User: The target is a glutaredoxin domain-containing protein from Methanomicrobiales.

Target sequence: MPKGPQLIVYTLEHCPNCELLKGFLKKSGLKYSERDLSSAESLTELRINGVFVNEAPVLQKKDDFFTSADLFPSGKMDEGHLAKLISGD

Starting nanobody, numbered sequentially: QLQLVESGGGLVQAGGSMRLSCAASRNIFILEMGWHRQAPGKQRELVAKIVLGVIFYADSVKGRFTISRDNTKNTVYLQMNSLKVEDTAVYYCAAKALFEDGAYWGQGTQVTVSS

Computed backbone of the complex, before any changes:
């Protein structure tokens, strides 16, 4: 039973898509924790969960991980896509 | 655990309007709230929903129905204008809560559009 932050965003510096994702989460009223994707702790956590990417952002919802390719399949912001993905539609 | 209470259904003439309401019993974060409907002999279909502030409509109701949400009360409204006989159905409120599995459903409210 999870007790801590329920959304985690793994980011890098100079990451426009990170800012787009964080902006969407904030205006949706979702709280999240931010982690540095390049840190040893983050890379270890991602690897343990079978996530083998080095591109930000990565969004973690509980035990589900969404890579940058999942979040931005067209390469640009699509709020409808993000809403469906995060909701589990 | 989460209970959804619908209100506002009933009988209306074609071309008329009706407003449905649905309130959640608990003040928890709800990712998605909306309305589905089921006409006799048909499968339940999406009418409208709000997912993290993004609104989706079925093609059959676009321009006629408007969904809105009051997040302070976890309440969703469906304003139905220019009603048609084919809108006759039982309308069900549905919601998904953050970090809970599955969807929650109301008991449904009958909407009957007479010609």
């Amino acid at each position: 039973m999870p007790k801590g932050p329920q959304l985690i965003v793994y980011t890098l510096e100079h990451c426009p898509n990170c800012e787009l994702l964080k902006g969407f989460l904030k205006k949706s009223g979702l709280k999240y924790s931010e982690r540095d994707l390049s840190s040893a702790e983050s890379l270890t956590e991602l690897r343990i969960n079978g996530v083998f990417v080095n591109e930000a952002p990565v969004l973690q919802k509980k035990d589900d991980f969404f890579t940058s390719a999942d979040l931005f399949p067209s390469g640009k912001m699509d709020e409808g896509h993000l809403a469906k993905l995060i909701s589990g539609d | 655990q989460l209970q959804l209470v619908e209100s506002g259904g009933g009988l209306v003439q074609a071309g008329g309007s009706m407003r449905l309401s649905c309130a959640a019993s608990r003040n928890i974060f709800i990712l998605e709230m909306g309305w589905h409907r089921q006409a006799p002999g048909k499968q339940r279909e999406l009418v409208a929903k709000i997912v993290l502030g993004v609104i989706f409509y079925a093609d059959s109701v676009k321009g006629r129905f408007t969904i809105s949400r009051d997040n302070t009360k976890n309440t969703v409204y469906l304003q139905m204008n220019s009603l048609k006989v084919e809108d006759t159905a039982v309308y069900y409120c549905a919601a998904k809560a953050l970090f809970e599995d599955g969807a929650y459903w109301g008991q449904g409210t009958q909407v009957t559009v007479s010609s």

Reply: Every structure and binding outcome here is predicted, and none comes from a measurement.

User: What does L52->M do in the binder's CDR2?

Reply: L52->M is computed to be strongly unfavorable. Leucine nestles among target F24, S28, L30, A83 and I86, a mostly nonpolar patch, whereas the mutant cannot be placed reliably. Methionine is also hydrophobic, so its longer, more flexible shape may be the problem.

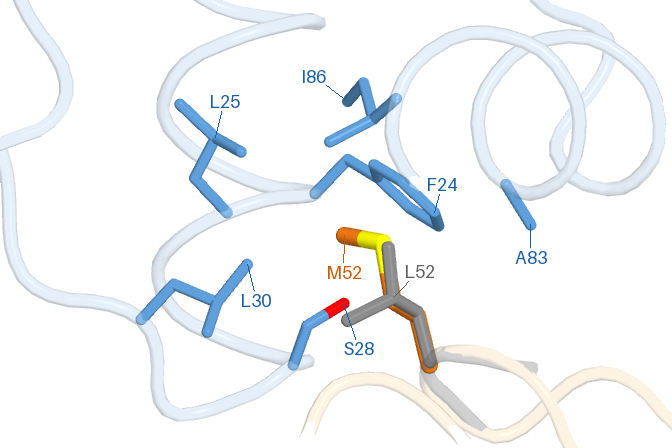
L52->M near target F24, S28, L30, A83 and I86, with the old side chain gray, the new one orange and target residues blue. Only one of the repeated predictions is pictured each time, with dashes for its possible hydrogen bonds; the description keeps to bonds found in a majority of the models.

User: And V51->L, next door?

Reply: V51->L is also computed to be highly unfavorable. Valine rests against A83 on a target helix, and with leucine no dependable binding arrangement emerges. There may be little room for a larger side chain.

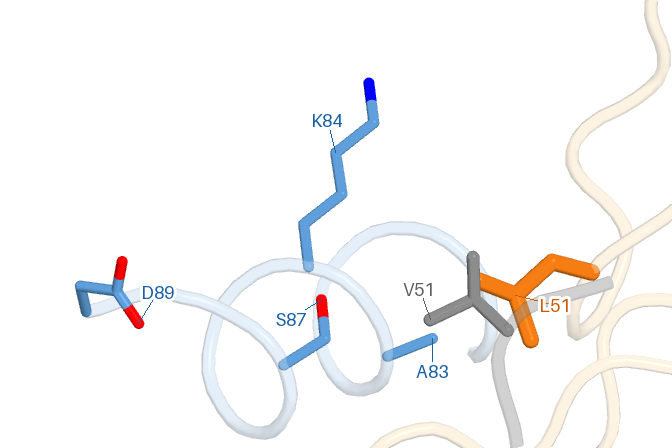
V51->L beside target A83, K84, S87 and D89.

User: How about L98->F in CDR3?

Reply: L98->F is computed to be favorable, giving the best design so far. Leucine touches target L30, while phenylalanine reaches target P5, L7, K61 and K62. The broad ring plausibly covers more nonpolar surface, including the lysines' carbon chains, outweighing the contact that binder F99 loses with target Q6.

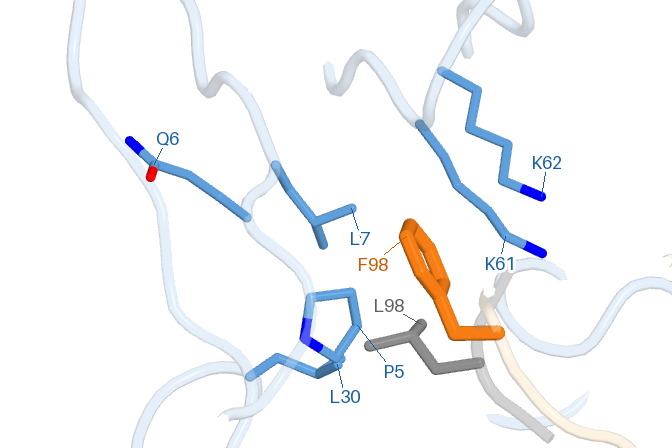
L98->F among target P5, L7, L30, K61 and K62.

User: With F98 kept, what does L52->I do?

Reply: L52->I is computed to be very unfavorable. Leucine fills its patch and makes a backbone hydrogen bond to target S28, but the mutant has no credible placement. Isoleucine is the same size and branches closer to the backbone, which suggests that shape matters here.

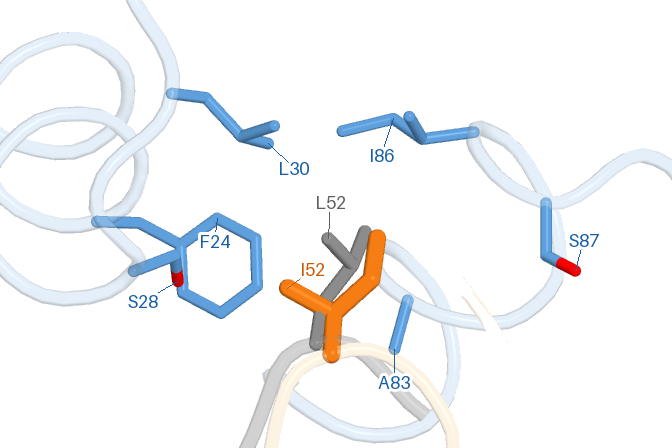
L52->I with target F24, S28, L30, A83 and I86.

User: What about L52->T/F56->G, both in CDR2?

Reply: Together, L52->T/F56->G is computed to be strongly unfavorable, and the complex becomes uncertain. Threonine puts a small polar group in leucine's place, and glycine removes the ring lying on target G80 and K84. Either substitution could be responsible.

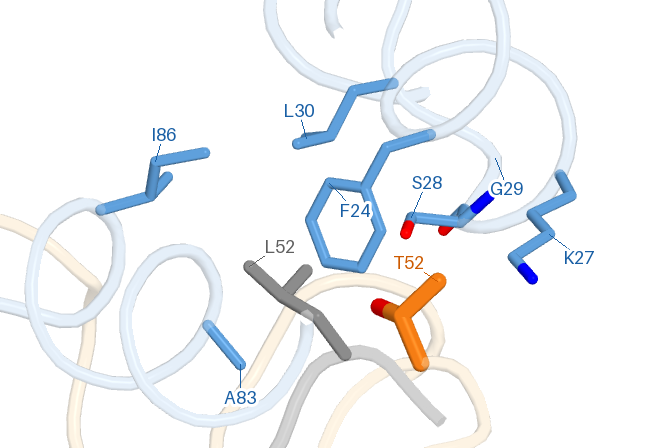
L52->T laid onto the earlier design's pose, near target F24, S28, L30, A83 and I86.

User: How does V51->W fare?

Reply: V51->W is computed to be unfavorable by a wide margin. No trustworthy model forms when tryptophan replaces the compact valine against target A83. As with leucine at this position, crowding is a likely cause.

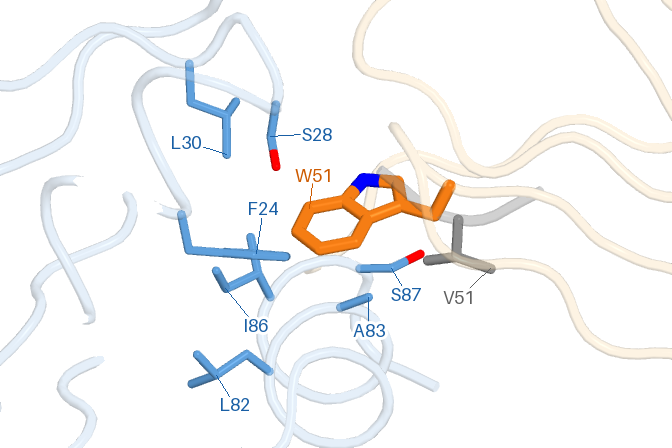
V51->W overlaid on the earlier design's pose, with target F24, A83, I86 and S87.

User: What happens with E32->D in CDR1?

Reply: E32->D is computed to be strongly favorable and joins F98 in the best design so far. Aspartate keeps the hydrogen bond to target S87 but no longer sits close to target D89, so the shorter side chain probably eases repulsion between negative charges.

The binder also shifts. Its K96 gives up a salt bridge with target D89, bonds to the backbone of target S87 and approaches the like-charged target K61. Binder F98 gains a backbone hydrogen bond to target K61 and leaves target P5, while binder F29 leaves target L30. The benefit may reflect this whole rearrangement.

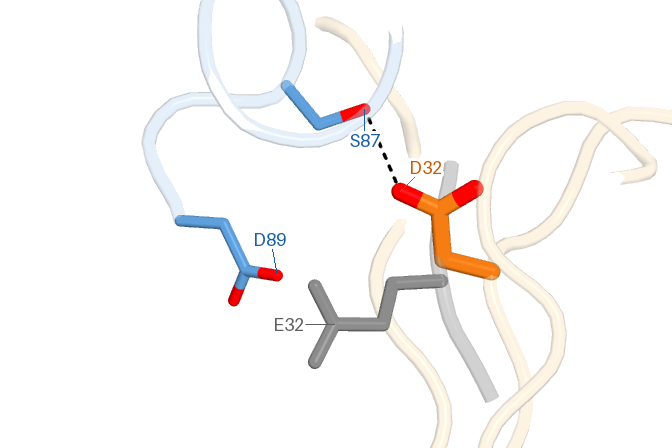
E32->D beside target S87 and D89.

User: And F99->W in CDR3?

Reply: F99->W is computed to be highly unfavorable. Phenylalanine lies against target Q6, K61 and K62, with a backbone hydrogen bond to K62. Tryptophan moves to target K3, G4 and P5, bonding to the K3 backbone. Binder F98 regains target P5, but binder D32 and K96 lose their hydrogen bonds to target S87, which may account for the cost.

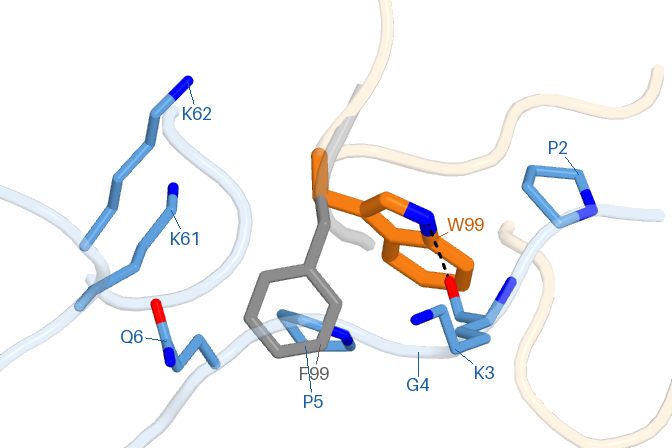
F99->W with target K3, G4, P5, Q6, K61 and K62.

User: What does L52->I do now that the binder carries D32?

Reply: Again, L52->I is computed to be very unfavorable. Leucine's packing and backbone bond to target S28 give way to an unresolved complex. The shifted interface seems no more tolerant of isoleucine's branching.

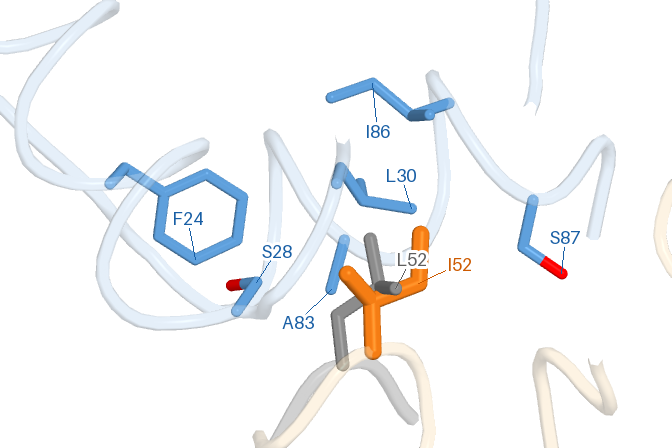
L52->I amid target F24, S28, L30, A83, I86 and S87.

User: What comes of L31->T/F99->W?

Reply: L31->T/F99->W is computed to be favorable, and both substitutions are carried forward. W99 now lies against target P5, Q6, L7 and K62 and keeps the backbone bond to K62. Binder F29 regains target L30, and binder L52 picks up target S87 as F98 lets it go.

Binder position 31, in CDR1, makes no lasting target contact with either side chain. Yet F99->W alone does badly on the same design, so threonine may act indirectly, perhaps through loop shape. Its effect without W99 is unknown.

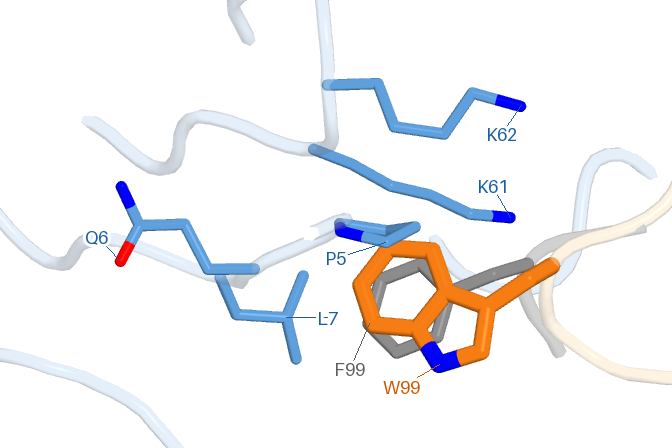
F99->W near target P5, Q6, L7, K61 and K62.

User: How does F56->L compare with that design?

Reply: F56->L is computed to be unfavorable. Leucine still meets target K84 but loses G80. Glycine leaves the helix backbone exposed, and a flat ring probably covers that spot better than a branched chain.

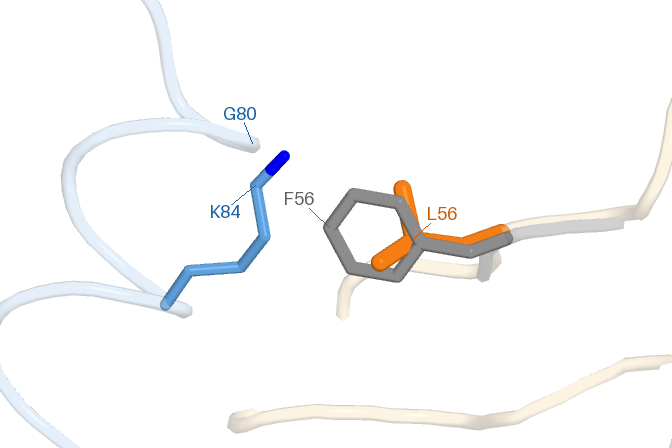
F56->L beside target G80 and K84.

User: And F56->L/K96->D?

Reply: F56->L/K96->D is computed to be strongly unfavorable, with no convincing docked structure. Since F56->L alone costs less, K96->D appears to add harm. Lysine bonds to the backbone of target S87, whereas aspartate cannot donate that bond and may be repelled by target D89.

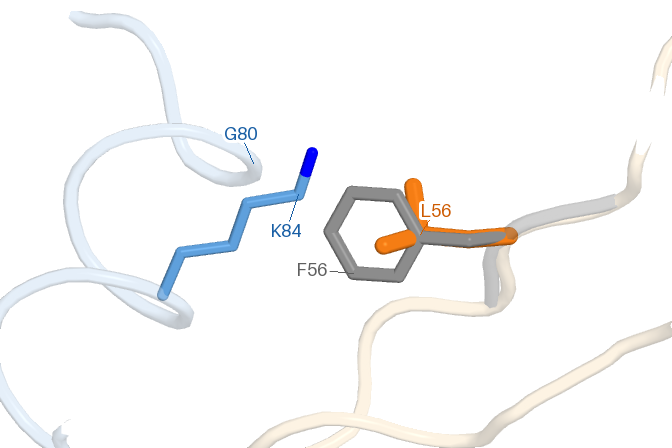
F56->L superimposed on the earlier design's pose, with target G80 and K84.

User: What about L52->T by itself?

Reply: Even alone, L52->T is computed to be highly unfavorable, leaving the binder's position undetermined. Threonine is probably too short and polar to replace leucine against target F24, L30 and I86, and it branches early, like isoleucine.

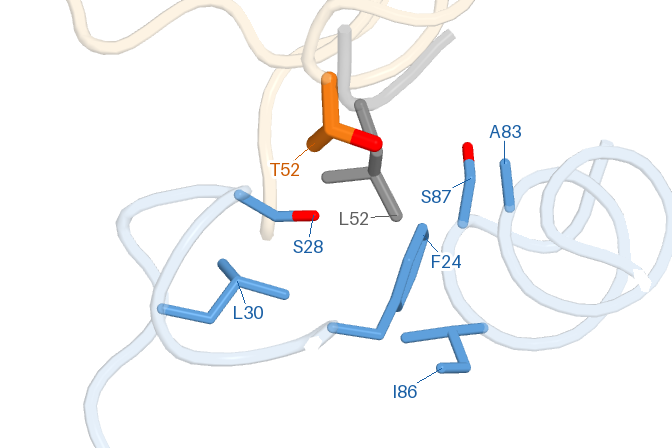
L52->T among target F24, S28, L30, A83, I86 and S87.

User: What does F56->Y give?

Reply: F56->Y is computed to be very unfavorable. Tyrosine stays against target K84 but swaps the packing on G80 for a hydrogen bond to its backbone. The added hydroxyl may lift the ring off the helix, so a new hydrogen bond need not be a gain.

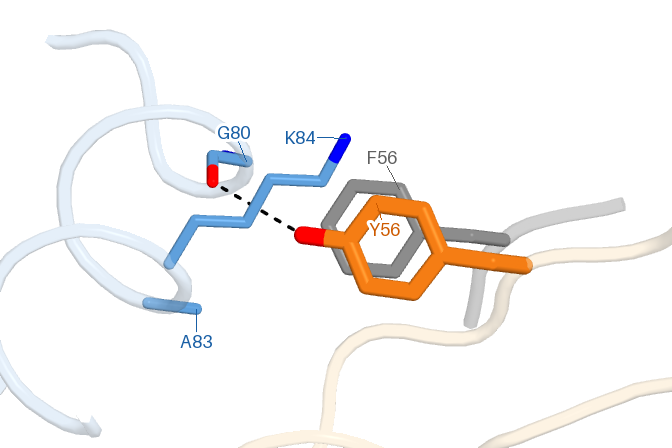
F56->Y with target G80, A83 and K84.

User: How about F29->H in CDR1?

Reply: F29->H is computed to be favorable, and this mutant becomes the best design so far. Phenylalanine leans on target L30, while histidine only grazes target G29 and L30. These contacts do not explain the gain.

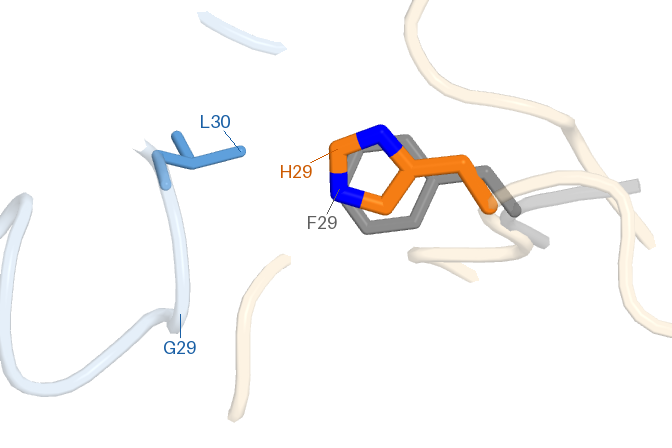
F29->H next to target G29 and L30.

User: And K96->E in CDR3?

Reply: K96->E is computed to be strongly unfavorable. Lysine bonds to the backbone of target S87 despite the nearby target K61. Glutamate loses that bond and sits near the negative target D89, while binder D32 and L52 also lose their hold on S87. Repulsion and a missing hydrogen bond donor would fit both acidic substitutions here.

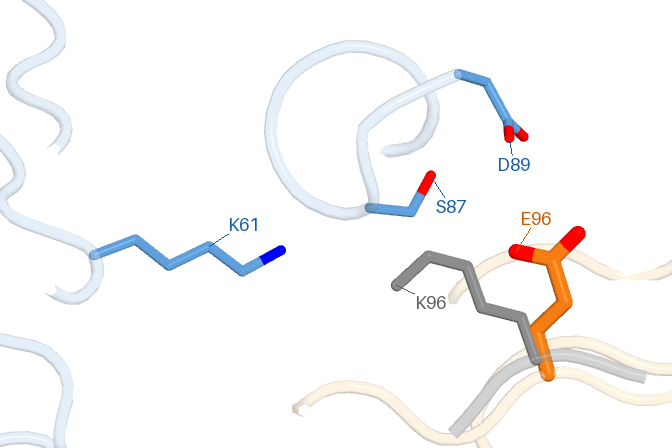
K96->E near target K61, S87 and D89.

User: What is the effect of F56->Q?

Reply: F56->Q is computed to be unfavorable. Glutamine merely brushes target K84 and leaves G80 uncovered, again suggesting that this surface suits a flat, nonpolar ring.

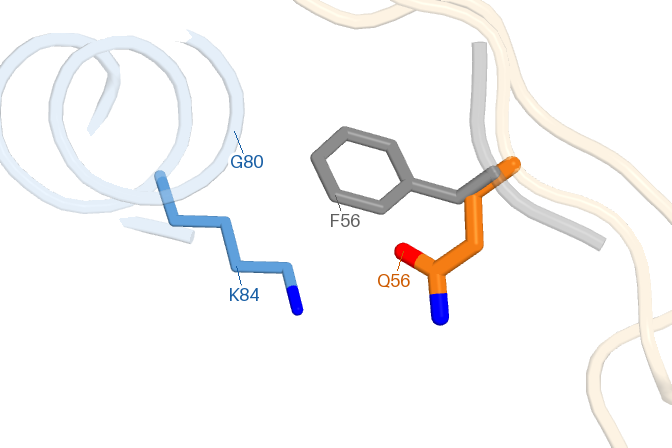
F56->Q alongside target G80 and K84.

User: How does D32->E/W99->L turn out?

Reply: D32->E/W99->L is computed to be unfavorable by a large margin. Glutamate keeps the bond to target S87 but brings its charge back near D89. Leucine retains target Q6, K61 and K62 but loses tryptophan's reach to P5 and L7. Binder L52, V54 and K96 also move away from target S87, F24 and K61, respectively. The cost cannot be assigned to either substitution alone.

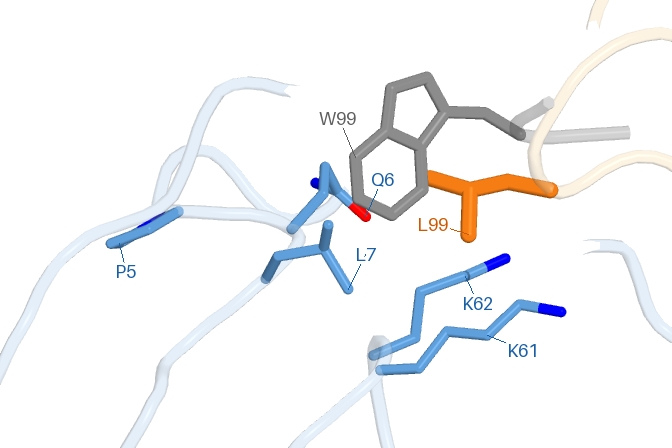
W99->L with target P5, Q6, L7, K61 and K62.

User: Which design is best overall?

Reply: The design carrying F29->H/L31->T/E32->D/L98->F/F99->W is computed to be strongly favorable relative to the start, and its interface is predicted with confidence.

Final sequence: QLQLVESGGGLVQAGGSMRLSCAASRNIHITDMGWHRQAPGKQRELVAKIVLGVIFYADSVKGRFTISRDNTKNTVYLQMNSLKVEDTAVYYCAAKAFWEDGAYWGQGTQVTVSS

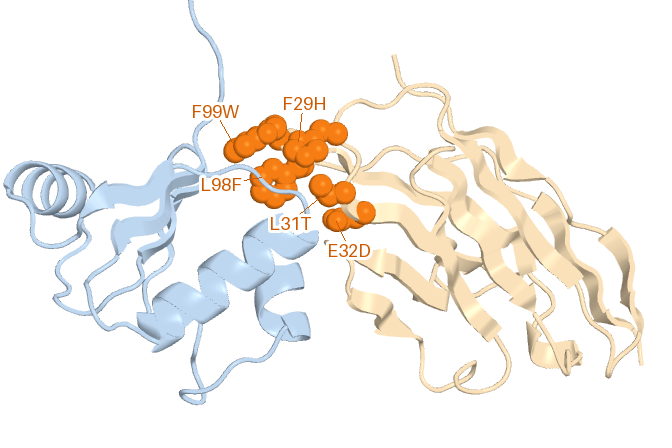
The whole final complex, with the target pale blue, the binder pale orange and side chains that differ from the start as orange spheres.

User: What does this target want from a binder?

Reply: The predictions favor a closely fitted, nonpolar CDR2: leucine at 52 against target F24, L30, A83 and I86, a compact valine at 51 against A83, and phenylalanine at 56 over G80 and K84. Binder V54 also touches target F24, E79 and A83, though no mutant tests it.

In CDR3, they favor aromatic rings, with F98 against target L7, L30, K61 and I86, and W99 across target P5, Q6, L7, K61 and K62. That tryptophan is favored only alongside binder T31. Histidine is preferred to phenylalanine at binder 29, for unclear reasons.

Around target S87 and D89, the preferred arrangement has the short binder D32 hydrogen bonding to S87, binder K96 bonding to its backbone, and the unvaried binder K49 forming a salt bridge with D89. The predictions argue against enlarging binder 51, replacing L52 or F56 even with close relatives, lengthening the acid at 32, or placing a negative charge at 96.